# Tuning an antibody against a bacterial nucleotidyltransferase domain

The target was a nucleotidyltransferase domain-containing protein from an Anaerolineales bacterium, and the binder was an antibody Fv. Nothing was tested at the bench: all structures and effects on binding are model predictions.

Target sequence: MVAQPILDNIQRYIHALEQHGLSVSQVALFGSYASGQTNEWSDIDLIVISPSFDGSVSIEDVNLLWHTTLEVDNRIEPIACGQKQWQEDMVTPLLNVARREGIVIKPVAEPA

Starting design: VH: QVQLVQSGGGLVKPGGSLRLSCAASGFTFSSAFMSWIRQAPGKGLEWVSDIYSGDGYTEYADFVKGRLTISRDNVKNSMYLHMNSLRVEDTAVYYCARLSHGRPVWGQGTLVTVSA VL: EIVMTQSPGTLSLSPGETATLSCRASQMYSFSPAAWYQQRRGQAPRLLIYGFTIRATDTPDRFRGSGSGTDFILTISRLEPEDFAVYYCQYKNLIPITFGQGTKLEIK

In silico complex, binder last:
Amino acid sequence: MVAQPILDNIQRYIHALEQHGLSVSQVALFGSYASGQTNEWSDIDLIVISPSFDGSVSIEDVNLLWHTTLEVDNRIEPIACGQKQWQEDMVTPLLNVARREGIVIKPVAEPA
Amino acid sequence: QVQLVQSGGGLVKPGGSLRLSCAASGFTFSSAFMSWIRQAPGKGLEWVSDIYSGDGYTEYADFVKGRLTISRDNVKNSMYLHMNSLRVEDTAVYYCARLSHGRPVWGQGTLVTVSA
Amino acid sequence: EIVMTQSPGTLSLSPGETATLSCRASQMYSFSPAAWYQQRRGQAPRLLIYGFTIRATDTPDRFRGSGSGTDFILTISRLEPEDFAVYYCQYKNLIPITFGQGTKLEIK
């Protein structure tokens, strides 16, 4: 079970990304916060799934993901993933781990 | 407070075996993705293997060819590199690491020397 | 597989000068940015920059990361004696993790 404060911070991160113009389909939380075995040194490992990342990911996209963590929660470690790659890439091990062991979180509609 | 402490290593002849150990403290080891990285004398860093959280899904660099095996013991908060059929080119300092972008943790390194 | 190519292999400069170190990835995957590590003789690598441009804790502001596409730059202004070390770029793709071959920054 994921603690509600962590879920709230993940939603704040998604909303901040959307305010910067990134369309977020969903995120996959994996690692220690997905398993619930955390301490103060634990990262919040997120795969950020967006159709904007289909085909390629620019340095500006990656900078957006990382700099937005500084606005919300710097424990967040974001990884960009295209929506097609999330659906179709069955060979990349981290994606398989995230699908098997992680928790998918969809954006909650919340006006600014 | 967060640290990785390594042990094992030493001098072995070609074809020999060793087990390297990496003991973790200060973080939730069972949920961590862990890596072995090596560095031959005077050379750069070279990835060896990863072990993932959960069921211990593993990946290896191509040069390993089944000779090196990574494992973890989540009760002892420890990771191991089981080294078999060692070759002279395996001579290196071996680091265990929890690699993350903002907060990586590296062990102190363990020297393995493979020499006749 | 992704290959990280660093240039130059060795850079000889004096304290006070500015170093520019380059790293090129053979392709860009959707997953992870470049990071820069410093390794002083006899020590484990130390993270300097992650997320292309974000300084790790305790990284002096004279270290600056930048980049475009698959090309990444580390700039070290006002070089100090402790900055003469080997520098590695790291492209933490999903798997495998990839390091460049290193740039040795040595005192002239």

Binder residues are labelled HC (heavy chain) or LC (light chain) and numbered sequentially along each chain. Unlabelled residues belong to the target.

In the starting design, CDR-H3 lay centrally. HC Arg103 formed a salt bridge with Asp43, while the backbones of HC His101 and HC Gly102 hydrogen-bonded to Glu77. CDR-H1 met the loop around Gln37, CDR-H2 and CDR-L3 covered the hydrophobic patch around Leu94, and CDR-L1 and CDR-L2 leaned on the helix carrying Trp66. This design was the first baseline.

## 1. LC F52W

With LC F52W, the complex was predicted to form less readily. LC Phe52, in CDR-L2, had rested against Ile59 and Val62, but the candidate could not be placed reliably on the target. Tryptophan may be too bulky beside this helix.

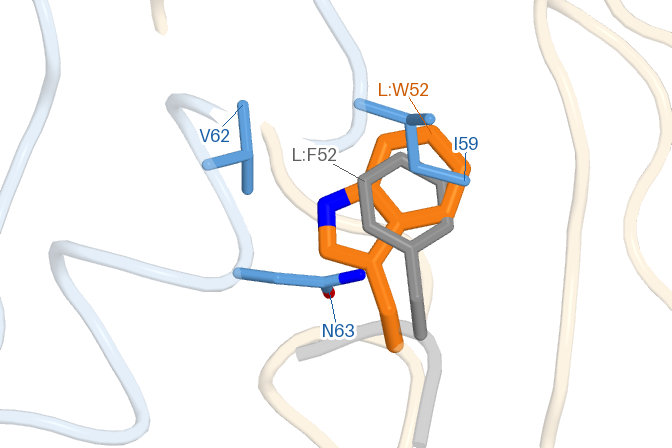
LC F52W near Ile59, Val62 and Asn63, with the old side chain gray, the new one orange and target residues blue. Here and below, any dashes link polar atoms that lie close in one sampled model; the text goes by what most predictions agree on, which may be fewer bonds.

## 2. HC T28K and F33Y

Against HC T28K plus F33Y, the baseline remained the better predicted binder. In CDR-H1, HC Thr28 had hydrogen-bonded to the Gln37 backbone, and HC Phe33 had nestled against Phe30 and Leu94. No dependable pose emerged, so either the long lysine or a hydroxyl in a greasy site could have been responsible.

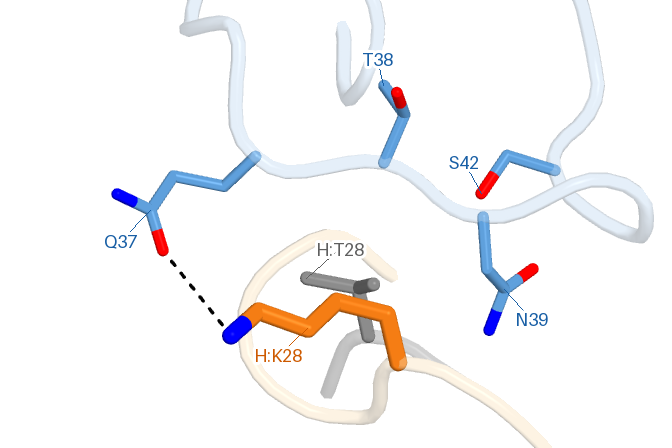
HC T28K beside Gln37, Thr38, Asn39 and Ser42.

## 3. HC Y57W and R103L

HC Y57W with R103L weakened predicted binding. HC Tyr57 had covered Pro93, while HC Arg103 had paired with Asp43 and hydrogen-bonded to the Trp41 and Ser42 backbones. Leucine can make none of those polar bonds, a plausible cost, but the pose was uncertain and neither change was tried alone.

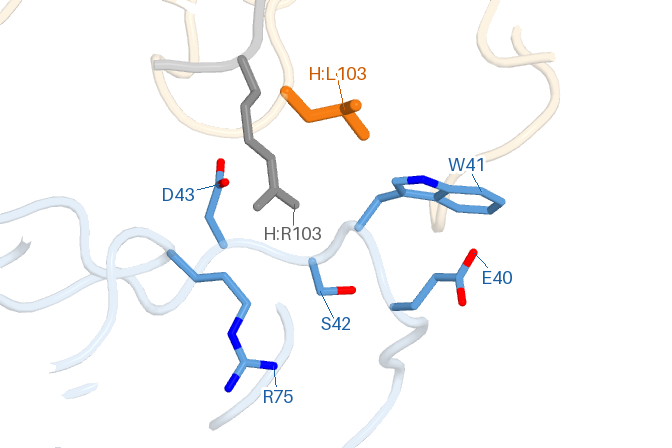
HC R103L among Glu40, Trp41, Ser42, Asp43 and Arg75.

## 4. HC Y52W and LC S30K

Following HC Y52W and LC S30K, the antibody was expected to bind more weakly. HC Tyr52 had spanned Pro93, Leu94 and Val97, and LC Ser30 had hydrogen-bonded to Gln85. Both side chains grew, but without a trustworthy pose the cause stayed unclear.

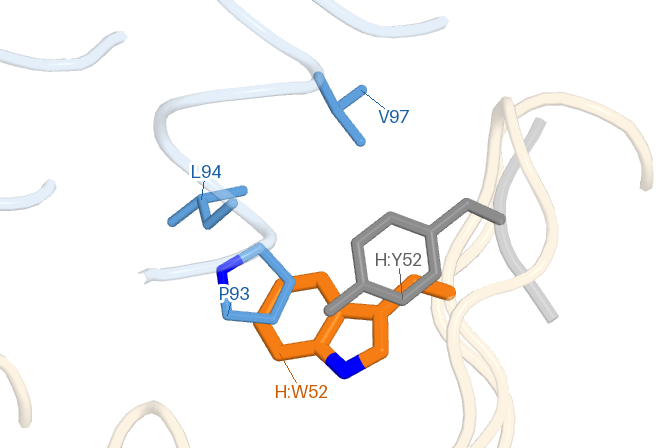
HC Y52W facing Pro93, Leu94 and Val97.

## 5. HC Y52W and LC L94W

Together, HC Y52W and LC L94W seemed not to matter for predicted binding. HC Trp52 kept only Pro93. In CDR-L3, LC Leu94 had reached Ile79, Thr92, Leu94 and Leu95, whereas its replacement met only Leu94. Larger rings thus bought no extra coverage. Since HC Trp52 was tolerated here, suspicion for the previous result shifted toward LC Lys30.

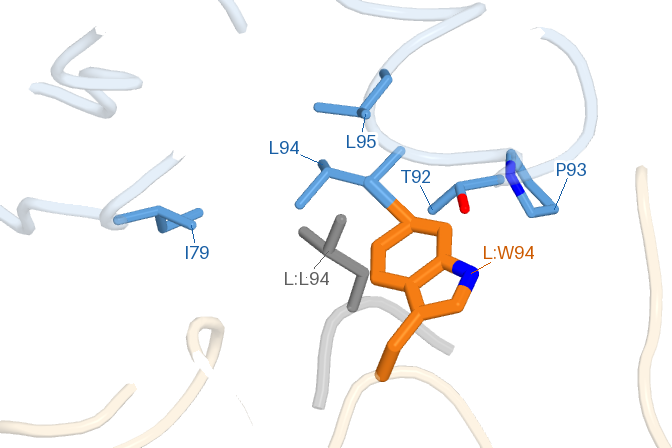
LC L94W near Ile79, Thr92, Pro93, Leu94 and Leu95.

## 6. HC S53P and G56S, LC F31L and I95E

With HC S53P and G56S plus LC F31L and I95E, the modelled complex formed about as readily. HC Pro53 gave up the hydrogen bond to Glu101, while HC Ser56 gained one to Arg100. LC Leu31 settled against Ile79 and Ala80, and LC Glu95 stayed clear of the target. Gains and losses may have cancelled.

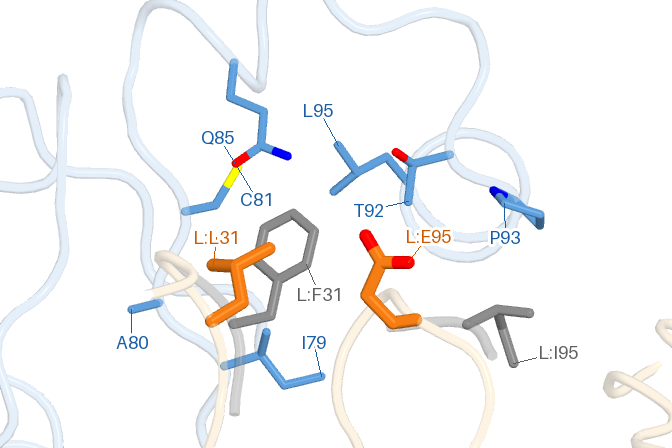
LC F31L and I95E with target residues including Ile79, Ala80, Thr92 and Leu95.

## 7. HC Y52M

HC Y52M matched the baseline as a predicted binder. Methionine kept Pro93 and Val97 but let go of Leu94. A flexible hydrophobic chain apparently served this CDR-H2 position as well as a ring.

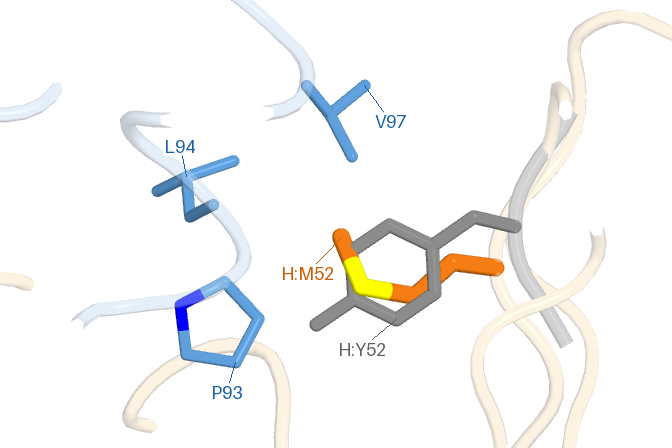
HC Y52M facing Pro93, Leu94 and Val97.

## 8. HC S53G and G102E

For HC S53G with G102E, predicted binding was essentially unchanged. HC Gly53 lost the hydrogen bond to Glu101. HC Glu102 reached Asn74 but dropped glycine's backbone bond to Glu77, itself an acidic neighbour. The original design remained the baseline.

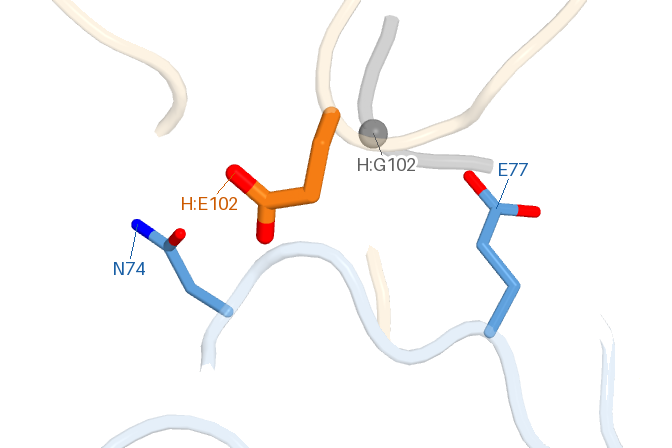
HC G102E beside Asn74 and Glu77.

## 9. HC G102R

Following HC G102R, the antibody was predicted to bind far more strongly. Arginine preserved the backbone bond to Glu77, lay against Trp66 and Asn74, and hydrogen-bonded to Thr69 and the Asn74 backbone. Its long side chain probably filled space that glycine had left empty, with a charge suited to the acidic surroundings. This became the baseline.

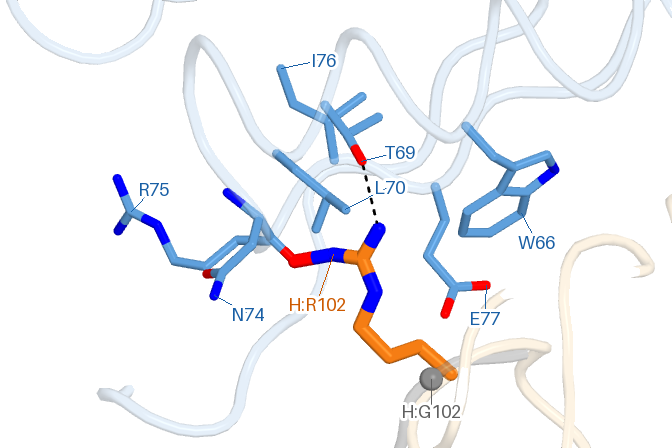
HC G102R among Trp66, Thr69, Asn74, Glu77 and their neighbours.

## 10. HC H101R and LC Y29V

HC H101R with LC Y29V seemed to hurt predicted binding. HC Arg101 retained Trp66 and the backbone bond to Glu77 and reached Pro78 and Ile79, but lost histidine's side-chain bond to Glu77. LC Val29 no longer touched Ser56 as tyrosine had. Either loss could have mattered.

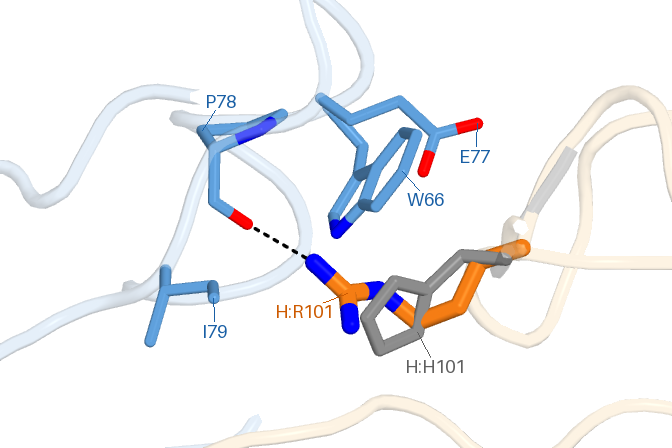
HC H101R near Trp66, Glu77, Pro78 and Ile79.

## 11. HC S31G and G54S, LC S32T and P33S

With HC S31G and G54S plus LC S32T and P33S, the complex was predicted to form more readily, and all were carried forward. The new residues only grazed the target: HC Gly31 lost a hydrogen bond to Ser35, and LC Ser33 loosened proline's hold on Val62 and Trp66. Elsewhere, hydrogen bonds appeared from HC Ser30 to Gln37, and from HC Arg98 and HC Arg103 to the Trp41 and Glu40 backbones, respectively. The loops may have settled better, though no single change can be credited.

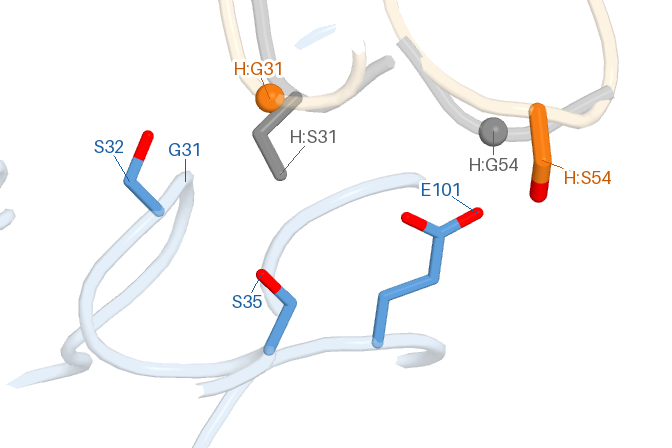
HC S31G and G54S with Gly31, Ser32, Ser35 and Glu101.

## 12. HC R102Y

HC R102Y roughly equalled the baseline in predicted binding. Tyrosine lay against Asn74 and Arg75 without arginine's hydrogen bonds, while CDR-H1 traded contacts at Gln37 and Asn39 for Ser32 and Trp41. Arginine stayed, but its charge and bonds looked dispensable. Filling this space with a large, non-acidic residue may be what counts.

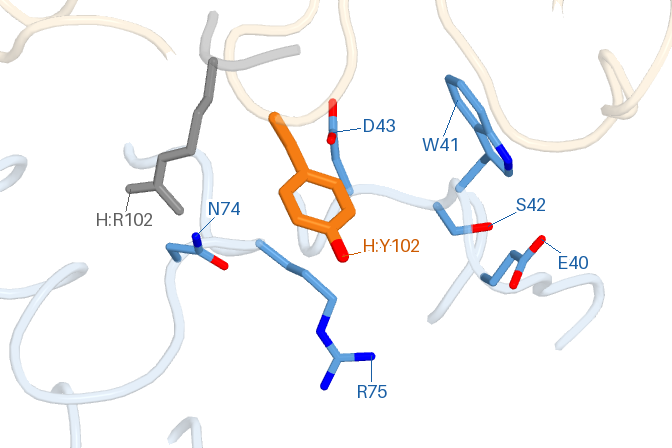
HC R102Y near Trp41, Asp43, Asn74 and Arg75, with the old binder laid onto the new pose.

## 13. LC S30N

LC S30N left predicted binding about where it was. Serine had touched Val57 and hydrogen-bonded to Gln85, whereas asparagine only brushed them. These CDR-L1 contacts probably contributed little.

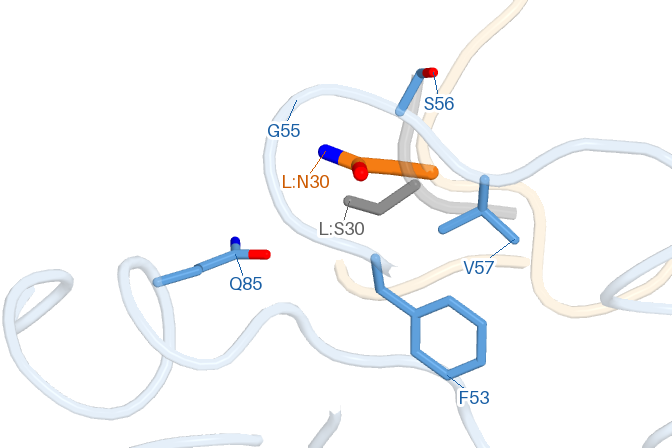
LC S30N near Gly55, Ser56, Val57 and Gln85.

## 14. HC T28S

Following HC T28S, the antibody was expected to bind as strongly as before. Serine kept the hydrogen bond to the Gln37 backbone but lost threonine's snug fit against that residue, suggesting that the methyl group was optional.

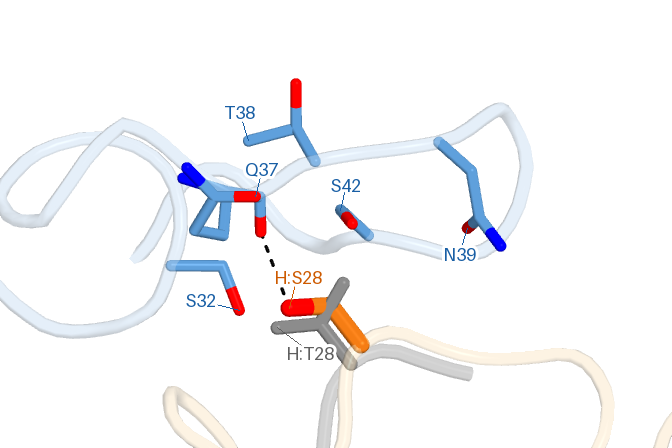
HC T28S beside Ser32, Gln37, Asn39 and their neighbours.

## 15. HC S53H and H101R, LC S30Q and I54S

HC S53H and H101R with LC S30Q and I54S appeared to hurt predicted binding badly. LC Ser54 gave up isoleucine's hydrophobic contact with Trp66, His67 and Leu70, and LC Gln30 lost the bond to Gln85. HC His53 was marginal to the interface, like the serine before it. HC Arg101 again reached Pro78 and Ile79, to no overall benefit. Uncovering the helix is a plausible cause, but was not isolated.

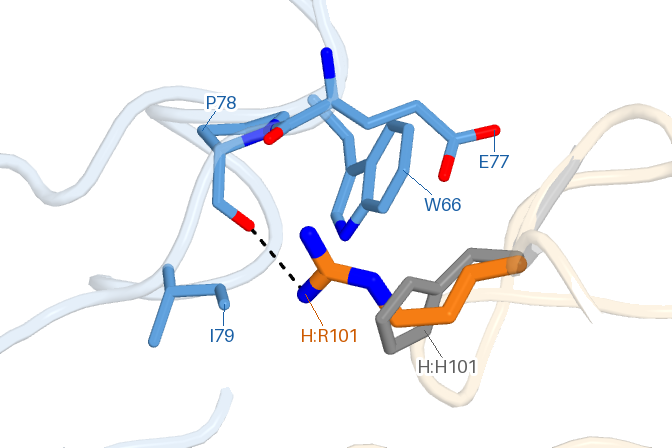
HC H101R with Trp66, Glu77, Pro78 and Ile79.

## 16. LC F52V and N93G

With LC F52V and N93G, the modelled complex formed more readily, and both changes joined the baseline. LC Val52 withdrew from Ile59 and only skimmed Val62, while LC Gly93 came just within reach of Ile79 and Leu94. Meanwhile LC Met28 gained contact with Ser56 and Val57, including a backbone-to-backbone hydrogen bond to the latter. Less bulk may have let the light chain reseat, consistent with the LC F52W result, though either change could have contributed.

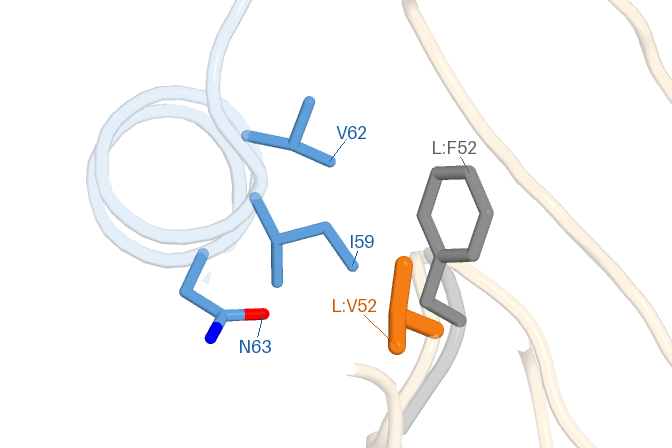
LC F52V near Ile59, Val62 and Asn63.

## 17. HC A32L

HC A32L tied with the baseline as a predicted binder and was not kept. Alanine had made no lasting contact, and leucine merely brushed Ser32. This CDR-H1 position seemed to offer little for a larger hydrophobic side chain to grip.

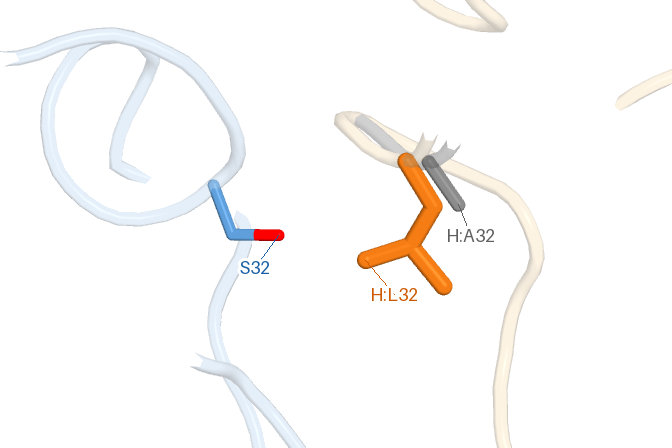
HC A32L beside Ser32.

## The resulting design

Candidate 16 was the best overall, with a confidently modelled interface and far better predicted binding than the start. It carried HC S31G, G54S and G102R, and LC S32T, P33S, F52V and N93G.

Final design: VH: QVQLVQSGGGLVKPGGSLRLSCAASGFTFSGAFMSWIRQAPGKGLEWVSDIYSSDGYTEYADFVKGRLTISRDNVKNSMYLHMNSLRVEDTAVYYCARLSHRRPVWGQGTLVTVSA VL: EIVMTQSPGTLSLSPGETATLSCRASQMYSFTSAAWYQQRRGQAPRLLIYGVTIRATDTPDRFRGSGSGTDFILTISRLEPEDFAVYYCQYKGLIPITFGQGTKLEIK

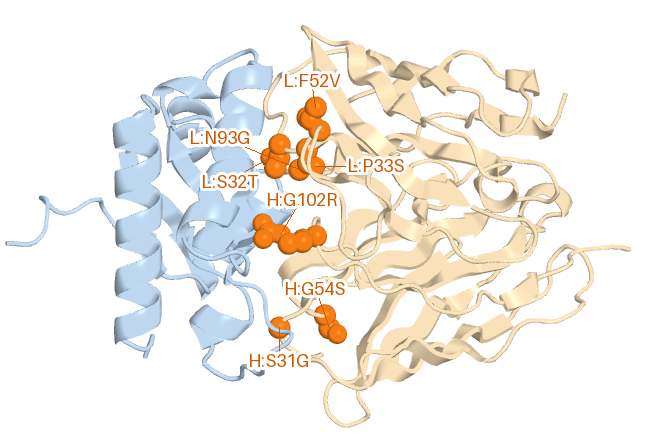
The final complex, with the target pale blue, the binder pale orange and side chains that differ from the start as orange spheres.

## What this target wants

The predictions favor a CDR-H3 fitted closely around Glu77 and Asp43. The clearest gain came from a large side chain at HC 102 reaching Asn74: arginine delivered it, and tyrosine could stand in. They also favor keeping HC His101 against Glu77 and Trp66, and HC Arg103 paired with Asp43, although these were only replaced alongside other changes.

Around that core, the preferred design kept hydrophobic cover: LC Tyr50 and LC Ile54 on the Trp66 helix, HC Phe33 on Phe30 and Leu94, and LC Leu94 on Ile79 and Leu95. HC 52 accepted tyrosine or methionine beside Val97, and HC 28 accepted either small hydroxyl residue beside Gln37. Smaller residues at LC 52 and LC 93 did well together.

The predictions argue against tryptophan at LC 52. More tentatively, because the changes came in groups, they discourage arginine at HC 101, leucine at HC 103, serine at LC 54 and long side chains at LC 30.